Designing a minibinder for a Variovorax OmpA-like domain

The target, from an OmpA-like domain-containing protein of Variovorax: MLVTYQLPCASMSTYESAGAQFDFERHAVALDAESRTRVAATVDLARTWCGFMVAIVSGHADPSEATSPGGLMELSVTRAAYVSQLLESFGMPRKRIYQEGKGAAQPSFQWSGRVEVDLKAEGRGKEGCSGFRVED

The starting binder, 91 residues long: SSEIEEFLASLPEDFELTDDNADEIIEFIADFFGISPSEIFVIDDGDEIALLFNAIDVDNGEVYYILLLFRDNRLVFAFAIPSGSRRRRRR

Predicted starting complex, target first:
């Protein structure tokens, strides 16, 4: 039987989503200590979810951070890789982390140099759910 | 209706993802969403297999992540995940 996409419809399983954003200073490829603490908290949140499936890590650059689209892409890829490594170091399984760079293609209102982390998981309350199911 | 709903409606009666048919299933999905098979990210943790990829909404041009979760060889969830959700909130 096929499962149709439904939010927030009643079913035996529900969909959980949360987002986090980590701003980078101009040209930076690493985060400060406060932001790294927030990355750890993101992993702690994922541990509370039933059926955690994936973390989607999107790297971004501000248009002002390089003179070429290739430079913006490289910066965005590097930032995504950095945050993904932090997520793994705090216990998120590598195989549950999808990462990509988007260059400057998705600008933000104030500053675009950032990484966005989007967590997707099965909802709480499913029978047999155990939270993190993949290697810790 | 969305591309996810159209995809689900197009599936054969016995749609399954197995070791034997994985390449065929990935090709079918790639063809439906107009992407290369190499653009589909595979998360295989034994009990479950997830396929994650980008698709473009034909009506507004926005990019989505599509997540397909298989459990026991059968599709159990299909999600469209906004790729640029922060773009709209940035206004």

The site lies on the target's strands and neighboring loops. It offers nonpolar and aromatic side chains, including Tyr5, Met53, Val54, Ile56, Ile97 and Tyr98, alongside charged ones such as Lys95, Arg96, Glu100, Lys102 and Glu122. The binder meets it with four strands, its first helix and a loop near its C-terminus.

All structures here are predicted, and each effect comes from comparing computed interfaces, with nothing measured. Each round makes one edit to the parent, the best binder so far.

Round 1. Binder Arg90, in the C-terminal tail, has no lasting contact with the target. What does R90F do? Prediction: The calculation has no preference, and the parent stays. Phe90 finds no stable partner either, which probably explains the tie, although binder Asp45 gains a salt bridge to target Lys95.

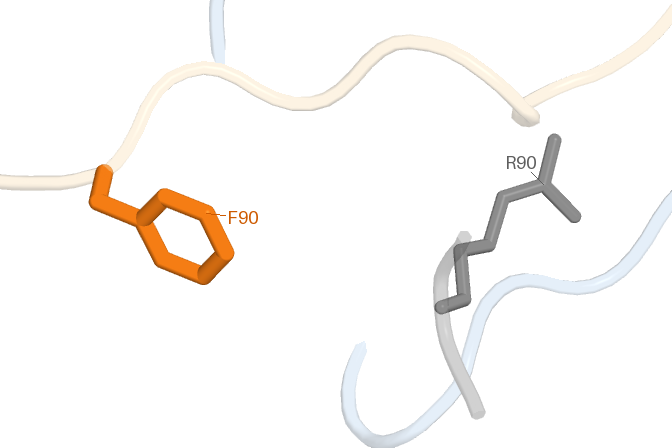
R90F with the old binder overlaid on the new pose, the old side chain gray and the new orange; target residues, blue in close-ups, are too distant to appear. Dashes in these pictures mark polar contacts in a single prediction; the text goes by what most predictions agree on, which may be fewer bonds.

Round 2. Arg86, in the same tail, also lacks a regular partner. Does stiffening the backbone with R86P matter? Prediction: Expected affinity is about the same. Pro86 remains unengaged. Binder Ile43 and Ala50 pick up target Phe52 while binder Leu69 leaves target Met53, apparently an even trade.

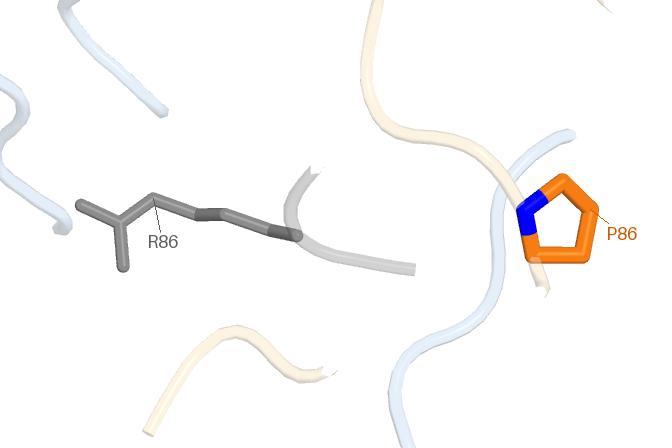
R86P with the old binder overlaid on the new pose and no target residue near enough to show.

Round 3. Ile43, on the binder's first strand, rests against target Val54. How does I43K fare? Prediction: It is strongly disfavored by the calculation. No reliable bound arrangement emerges, so new contacts cannot be assigned. A likely cause is the cost of pulling a charged group out of water and against a nonpolar patch.

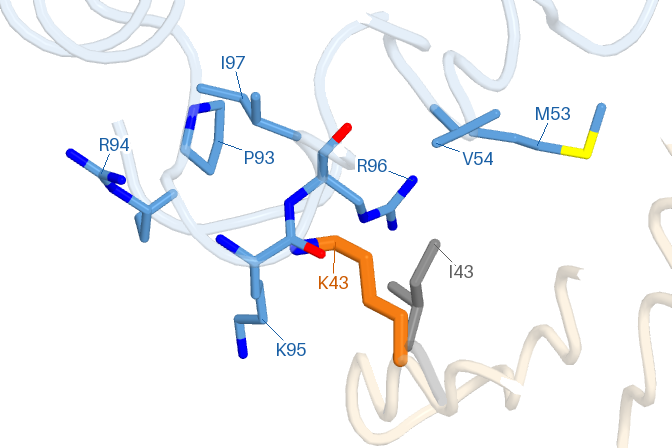
I43K superimposed on the parent's pose, near target Met53, Val54, Lys95, Arg96 and Ile97.

Round 4. Ile81, on the binder's fourth strand, lies against target Lys120. What follows from I81Y? Prediction: Little change in affinity is expected, and the parent is retained. The binder shifts, and Tyr81 reaches target Ile56 as well as Lys120. Further contacts form with target Val54 and Lys95, so added contacts alone need not improve a design.

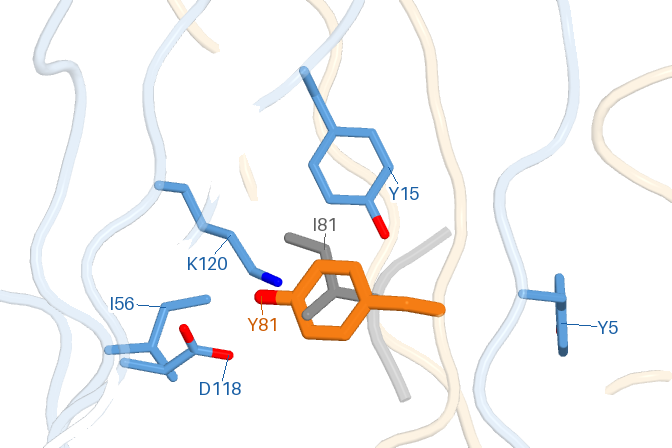
I81Y among target Tyr5, Tyr15, Ile56, Asp118 and Lys120.

Round 5. Binder Phe41, on the first strand, presses on target Ile97 and Tyr98. What is the effect of F41I? Prediction: The edit is expected to reduce affinity sharply. The binder can no longer be placed with confidence. Isoleucine is still hydrophobic, which suggests that the ring's reach and flat face matter here.

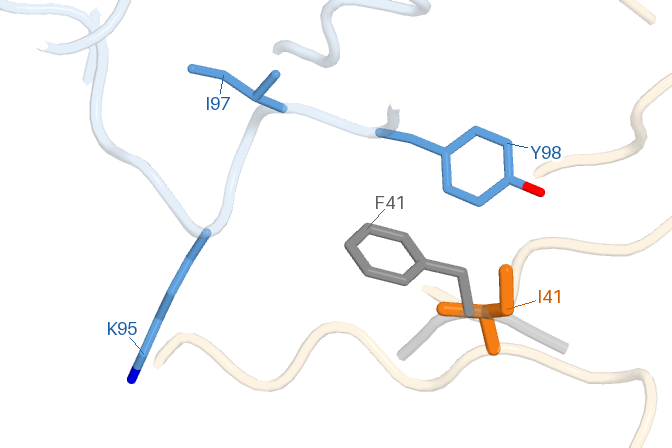
F41I beside target Lys95, Ile97 and Tyr98.

Round 6. Asp47 sits in a binder loop with no persistent target contact. What comes of removing its charge with D47N? Prediction: The calculation is indifferent. Asn47 is similarly unattached, so this charge seems to count for little.

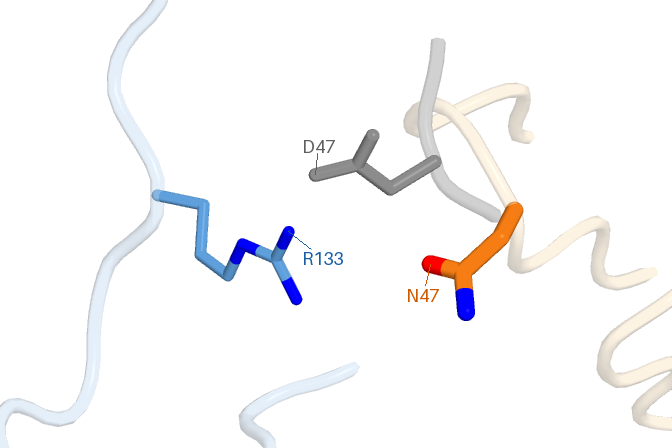
D47N shown with target Arg133.

Round 7. Binder Ala80, on the fourth strand, has no consistent partner in the parent. How does the bulkier A80F compare? Prediction: It is disfavored by the calculation. Phe80 lies against target Val3 and forms a hydrogen bond with it, backbone to backbone, while binder Leu8 meets target Leu7. These gains do not explain the result.

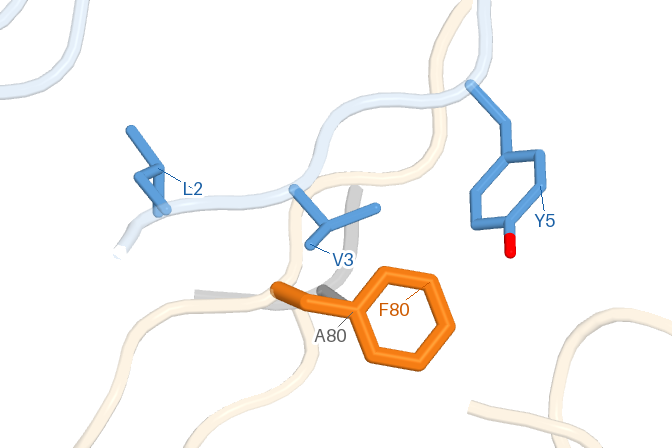
A80F next to target Leu2, Val3 and Tyr5.

Round 8. I43L moves a branch in the binder side chain that covers target Val54. Does the difference register? Prediction: The edit is expected to reduce affinity. Leu43 still touches Val54, so the contacts give no clear cause. Isoleucine's branching near the backbone may better suit the strand or the local surface.

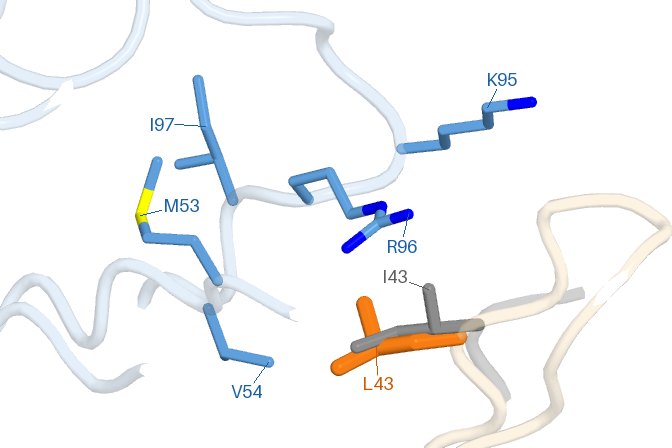
I43L with target Met53, Val54, Lys95, Arg96 and Ile97.

Round 9. Tyr65, on the binder's third strand, contacts target Ile56, Tyr98 and Glu100, with hydrogen bonds to target Ser58, Glu100 and Lys102. What does Y65M bring? Prediction: The calculation disfavors it. Met65 keeps the packing with Ile56 and Tyr98 but none of the hydrogen bonds. Losing the hydroxyl-bearing ring probably outweighs new contacts elsewhere with target Leu2 and Leu7.

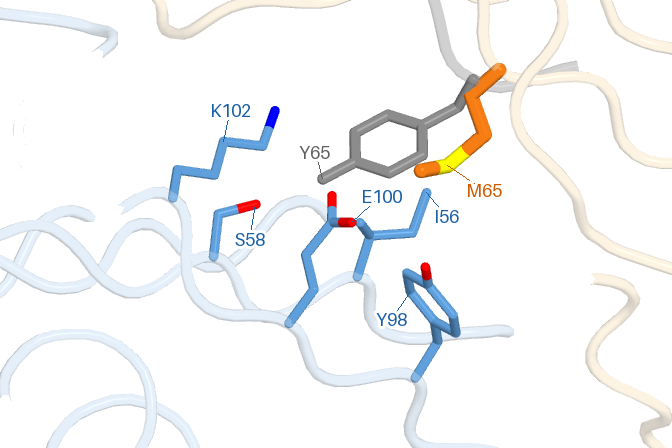
Y65M facing target Ile56, Ser58, Tyr98, Glu100 and Lys102.

Round 10. Binder Leu75, on the fourth strand, makes no sustained target contact. What happens with the shorter side chain of L75V? Prediction: Reduced affinity is expected. The binder repositions, and Val75 meets target Leu7. That contact does not account for the decline, though the movement might.

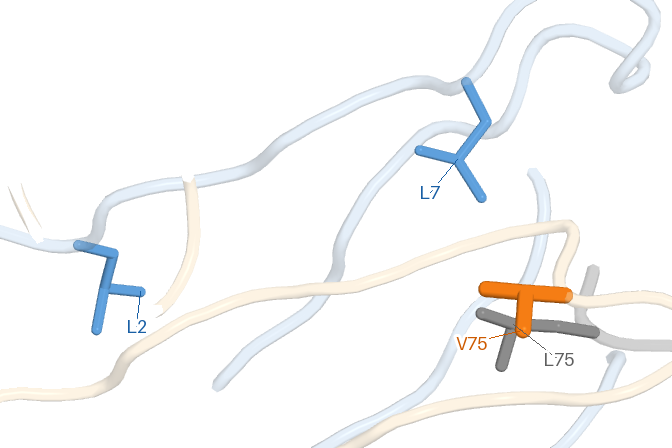
L75V near target Leu2 and Leu7.

Round 11. Leu67, on the binder's third strand, leans on target Met53. How does L67F fare? Prediction: It is favored by the calculation and becomes the parent. In a shifted pose, Phe67 covers target Phe52 and Val54. Binder Ile43 also reaches Phe52, binder Leu8 meets target Leu7, and binder Asp45 pairs with target Lys95, while binder Leu69 loses Met53. The larger ring plausibly fills this nonpolar region better.

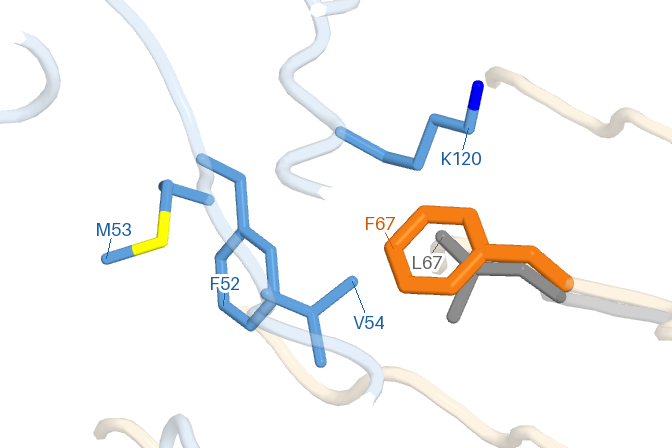
L67F among target Phe52, Met53, Val54 and Lys120.

Round 12. With Phe67 in place, binder Ile43 contacts target Phe52, Val54 and Lys95. What does I43L do in this setting? Prediction: It is expected to reduce affinity greatly. The binder moves, and Leu43 only grazes Val54 and Lys95. Binder Phe41, Ala50 and Asn54 lose contacts with target Ile97, Phe52 and Tyr98, respectively, although binder Glu48 gains a salt bridge to target Arg96. Isoleucine's shape appears to help seat its neighbors.

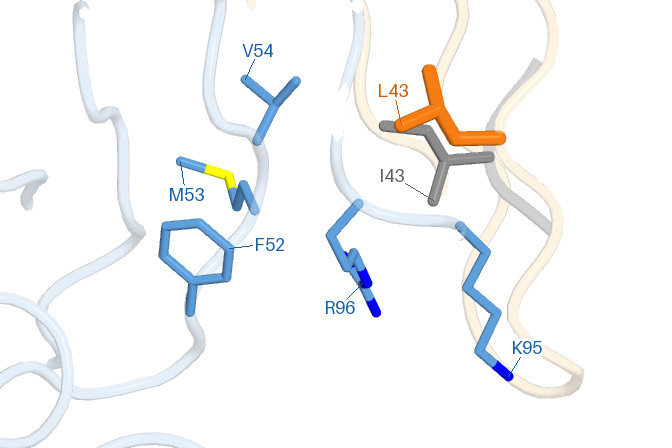
I43L beside target Phe52, Met53, Val54, Lys95 and Arg96.

Round 13. Binder Phe41 spans target Ile97 and Tyr98 in this parent too. How does F41L compare? Prediction: The calculation strongly disfavors it. Leu41 reaches only Tyr98, and binder Asn54 loses its hydrogen bond to that residue. Together with F41I, this suggests that smaller aliphatic side chains cannot cover the surface as the ring does.

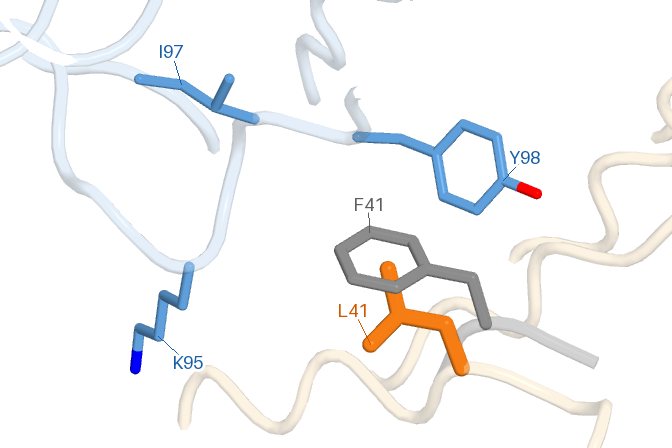
F41L with target Lys95, Ile97 and Tyr98.

Round 14. Asn54, on the binder's second strand, hydrogen-bonds to target Tyr98 and Glu100. What results from N54K? Prediction: The edit is expected to enhance affinity and is carried forward. Lys54 lies along Glu100 and forms a salt bridge with it, probably a better match than the neutral amide. Nearby binder packing also moves from target Phe52 toward target Met53 and Arg96, which may contribute.

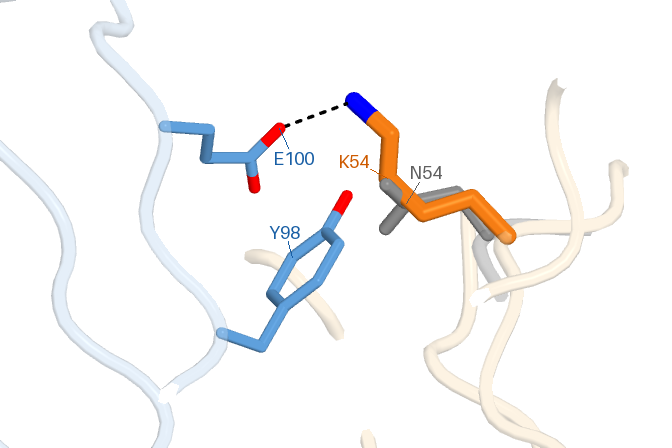
N54K facing target Tyr98 and Glu100.

Round 15. Binder Val76, on the fourth strand, sits against target Ala10. What does the long, charged side chain of V76R change? Prediction: The calculation rates the two alike, so valine stays. Arg76 merely brushes target Leu7, Pro8 and Cys9, suggesting that the Ala10 contact is a minor one.

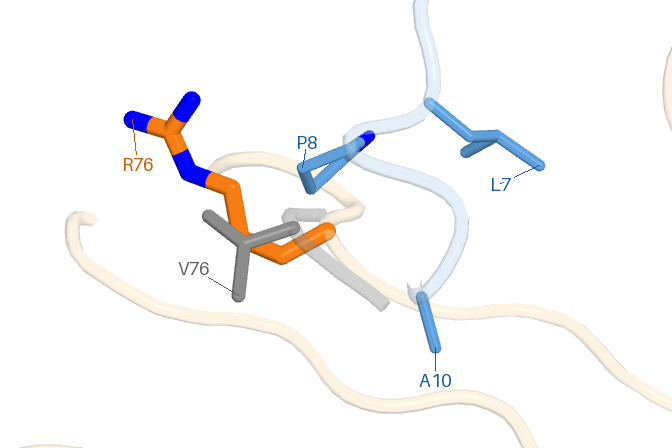
V76R near target Leu7, Pro8 and Ala10.

Round 16. Ser85, in the binder's C-terminal loop, makes only glancing contact with target Gln106. What is the effect of S85D? Prediction: The calculation favors it, and it joins the parent. Asp85 forms a salt bridge with target Lys102 and a hydrogen bond with Gln106. These seem to outweigh any repulsion from the nearby target Glu100.

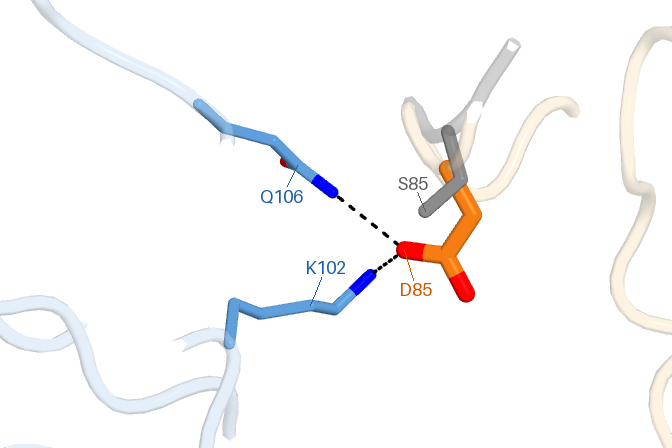
S85D beside target Lys102 and Gln106.

Round 17. Glu5, on the binder's first helix, rests on target Tyr5. How does E5H fare? Prediction: Expected affinity is essentially unchanged, and the edit is not kept. His5 preserves the packing and adds a hydrogen bond to Tyr5, while binder Asp44 gains a backbone hydrogen bond to target Lys95. Such bonds may do little more than replace those to water.

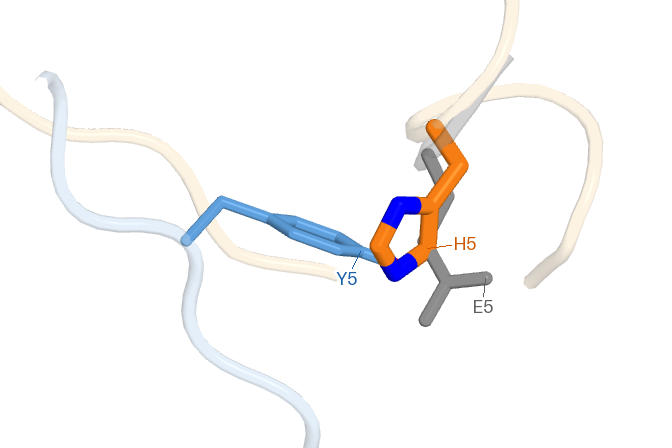
E5H next to target Tyr5.

Round 18. Phe77, on the binder's fourth strand, sits among target Ser13, Tyr15, Met53 and Glu122. What follows from F77M? Prediction: It is expected to reduce affinity. Met77 retains only Glu122, and neighboring binder packing drifts from target Met53 and Arg96 toward target Phe52. A narrow, flexible chain probably cannot bridge the surfaces that the ring joins.

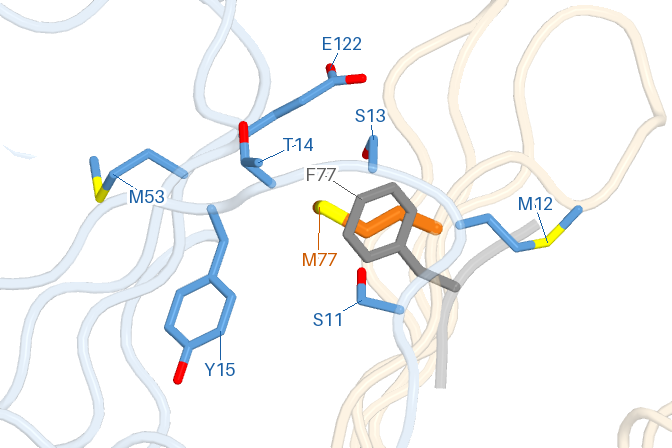
F77M with target residues including Ser13, Tyr15, Met53 and Glu122.

Round 19. Binder Ala78, also on the fourth strand, shares a backbone hydrogen bond with target Tyr5. What does A78L do? Prediction: It is neither favored nor disfavored, and the parent stands. Leu78 skims target Leu2 and Met12, while the backbone bond and binder Glu5's packing against Tyr5 disappear. The contacts leave the tie unexplained.

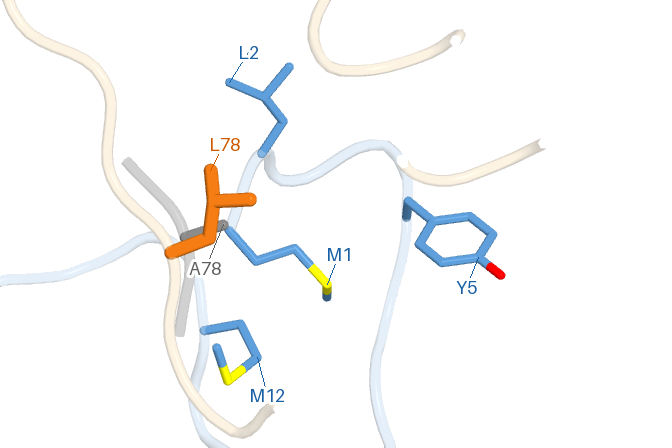
A78L among target Met1, Leu2, Tyr5 and Met12.

The best design overall is L67F+N54K+S85D, which the calculation strongly favors over the start and whose interface is predicted with confidence.

Its sequence: SSEIEEFLASLPEDFELTDDNADEIIEFIADFFGISPSEIFVIDDGDEIALLFKAIDVDNGEVYYIFLLFRDNRLVFAFAIPSGDRRRRRR

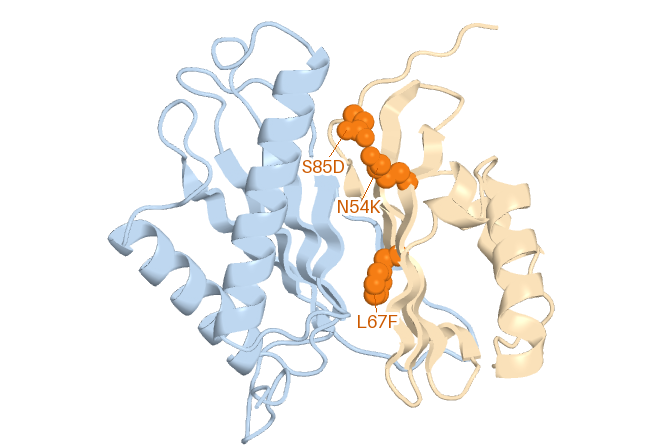
The whole final complex, with the target pale blue, the binder pale orange and the side chains of L67F+N54K+S85D as orange spheres.

For this target, the predictions favor a binder sheet with a closely fitted hydrophobic face. On the binder, that means aromatic rings at position 41 for target Ile97 and Tyr98, at 67 for target Met53 and Val54, and at 77 for the patch around target Tyr15 and Met53. Isoleucine is preferred at 43, over target Val54, and tyrosine at 65, where it offers both packing and hydrogen bonds.

Around that face, they favor complementary charges: lysine at binder position 54 for target Glu100, and aspartate at 85 for target Lys102. The final model also pairs binder Asp45 with target Lys95 and Arg96, binder Arg71 with target Glu122, and the fourth strand's backbone with target Val3 and Tyr5, though no round isolates their worth.

The predictions argue against lysine or even leucine at binder position 43, isoleucine or leucine at 41, methionine at 65 or 77, valine at 75 and phenylalanine at 80. The edits tried at binder positions 5, 47, 76, 78, 81, 86 and 90 make little computed difference.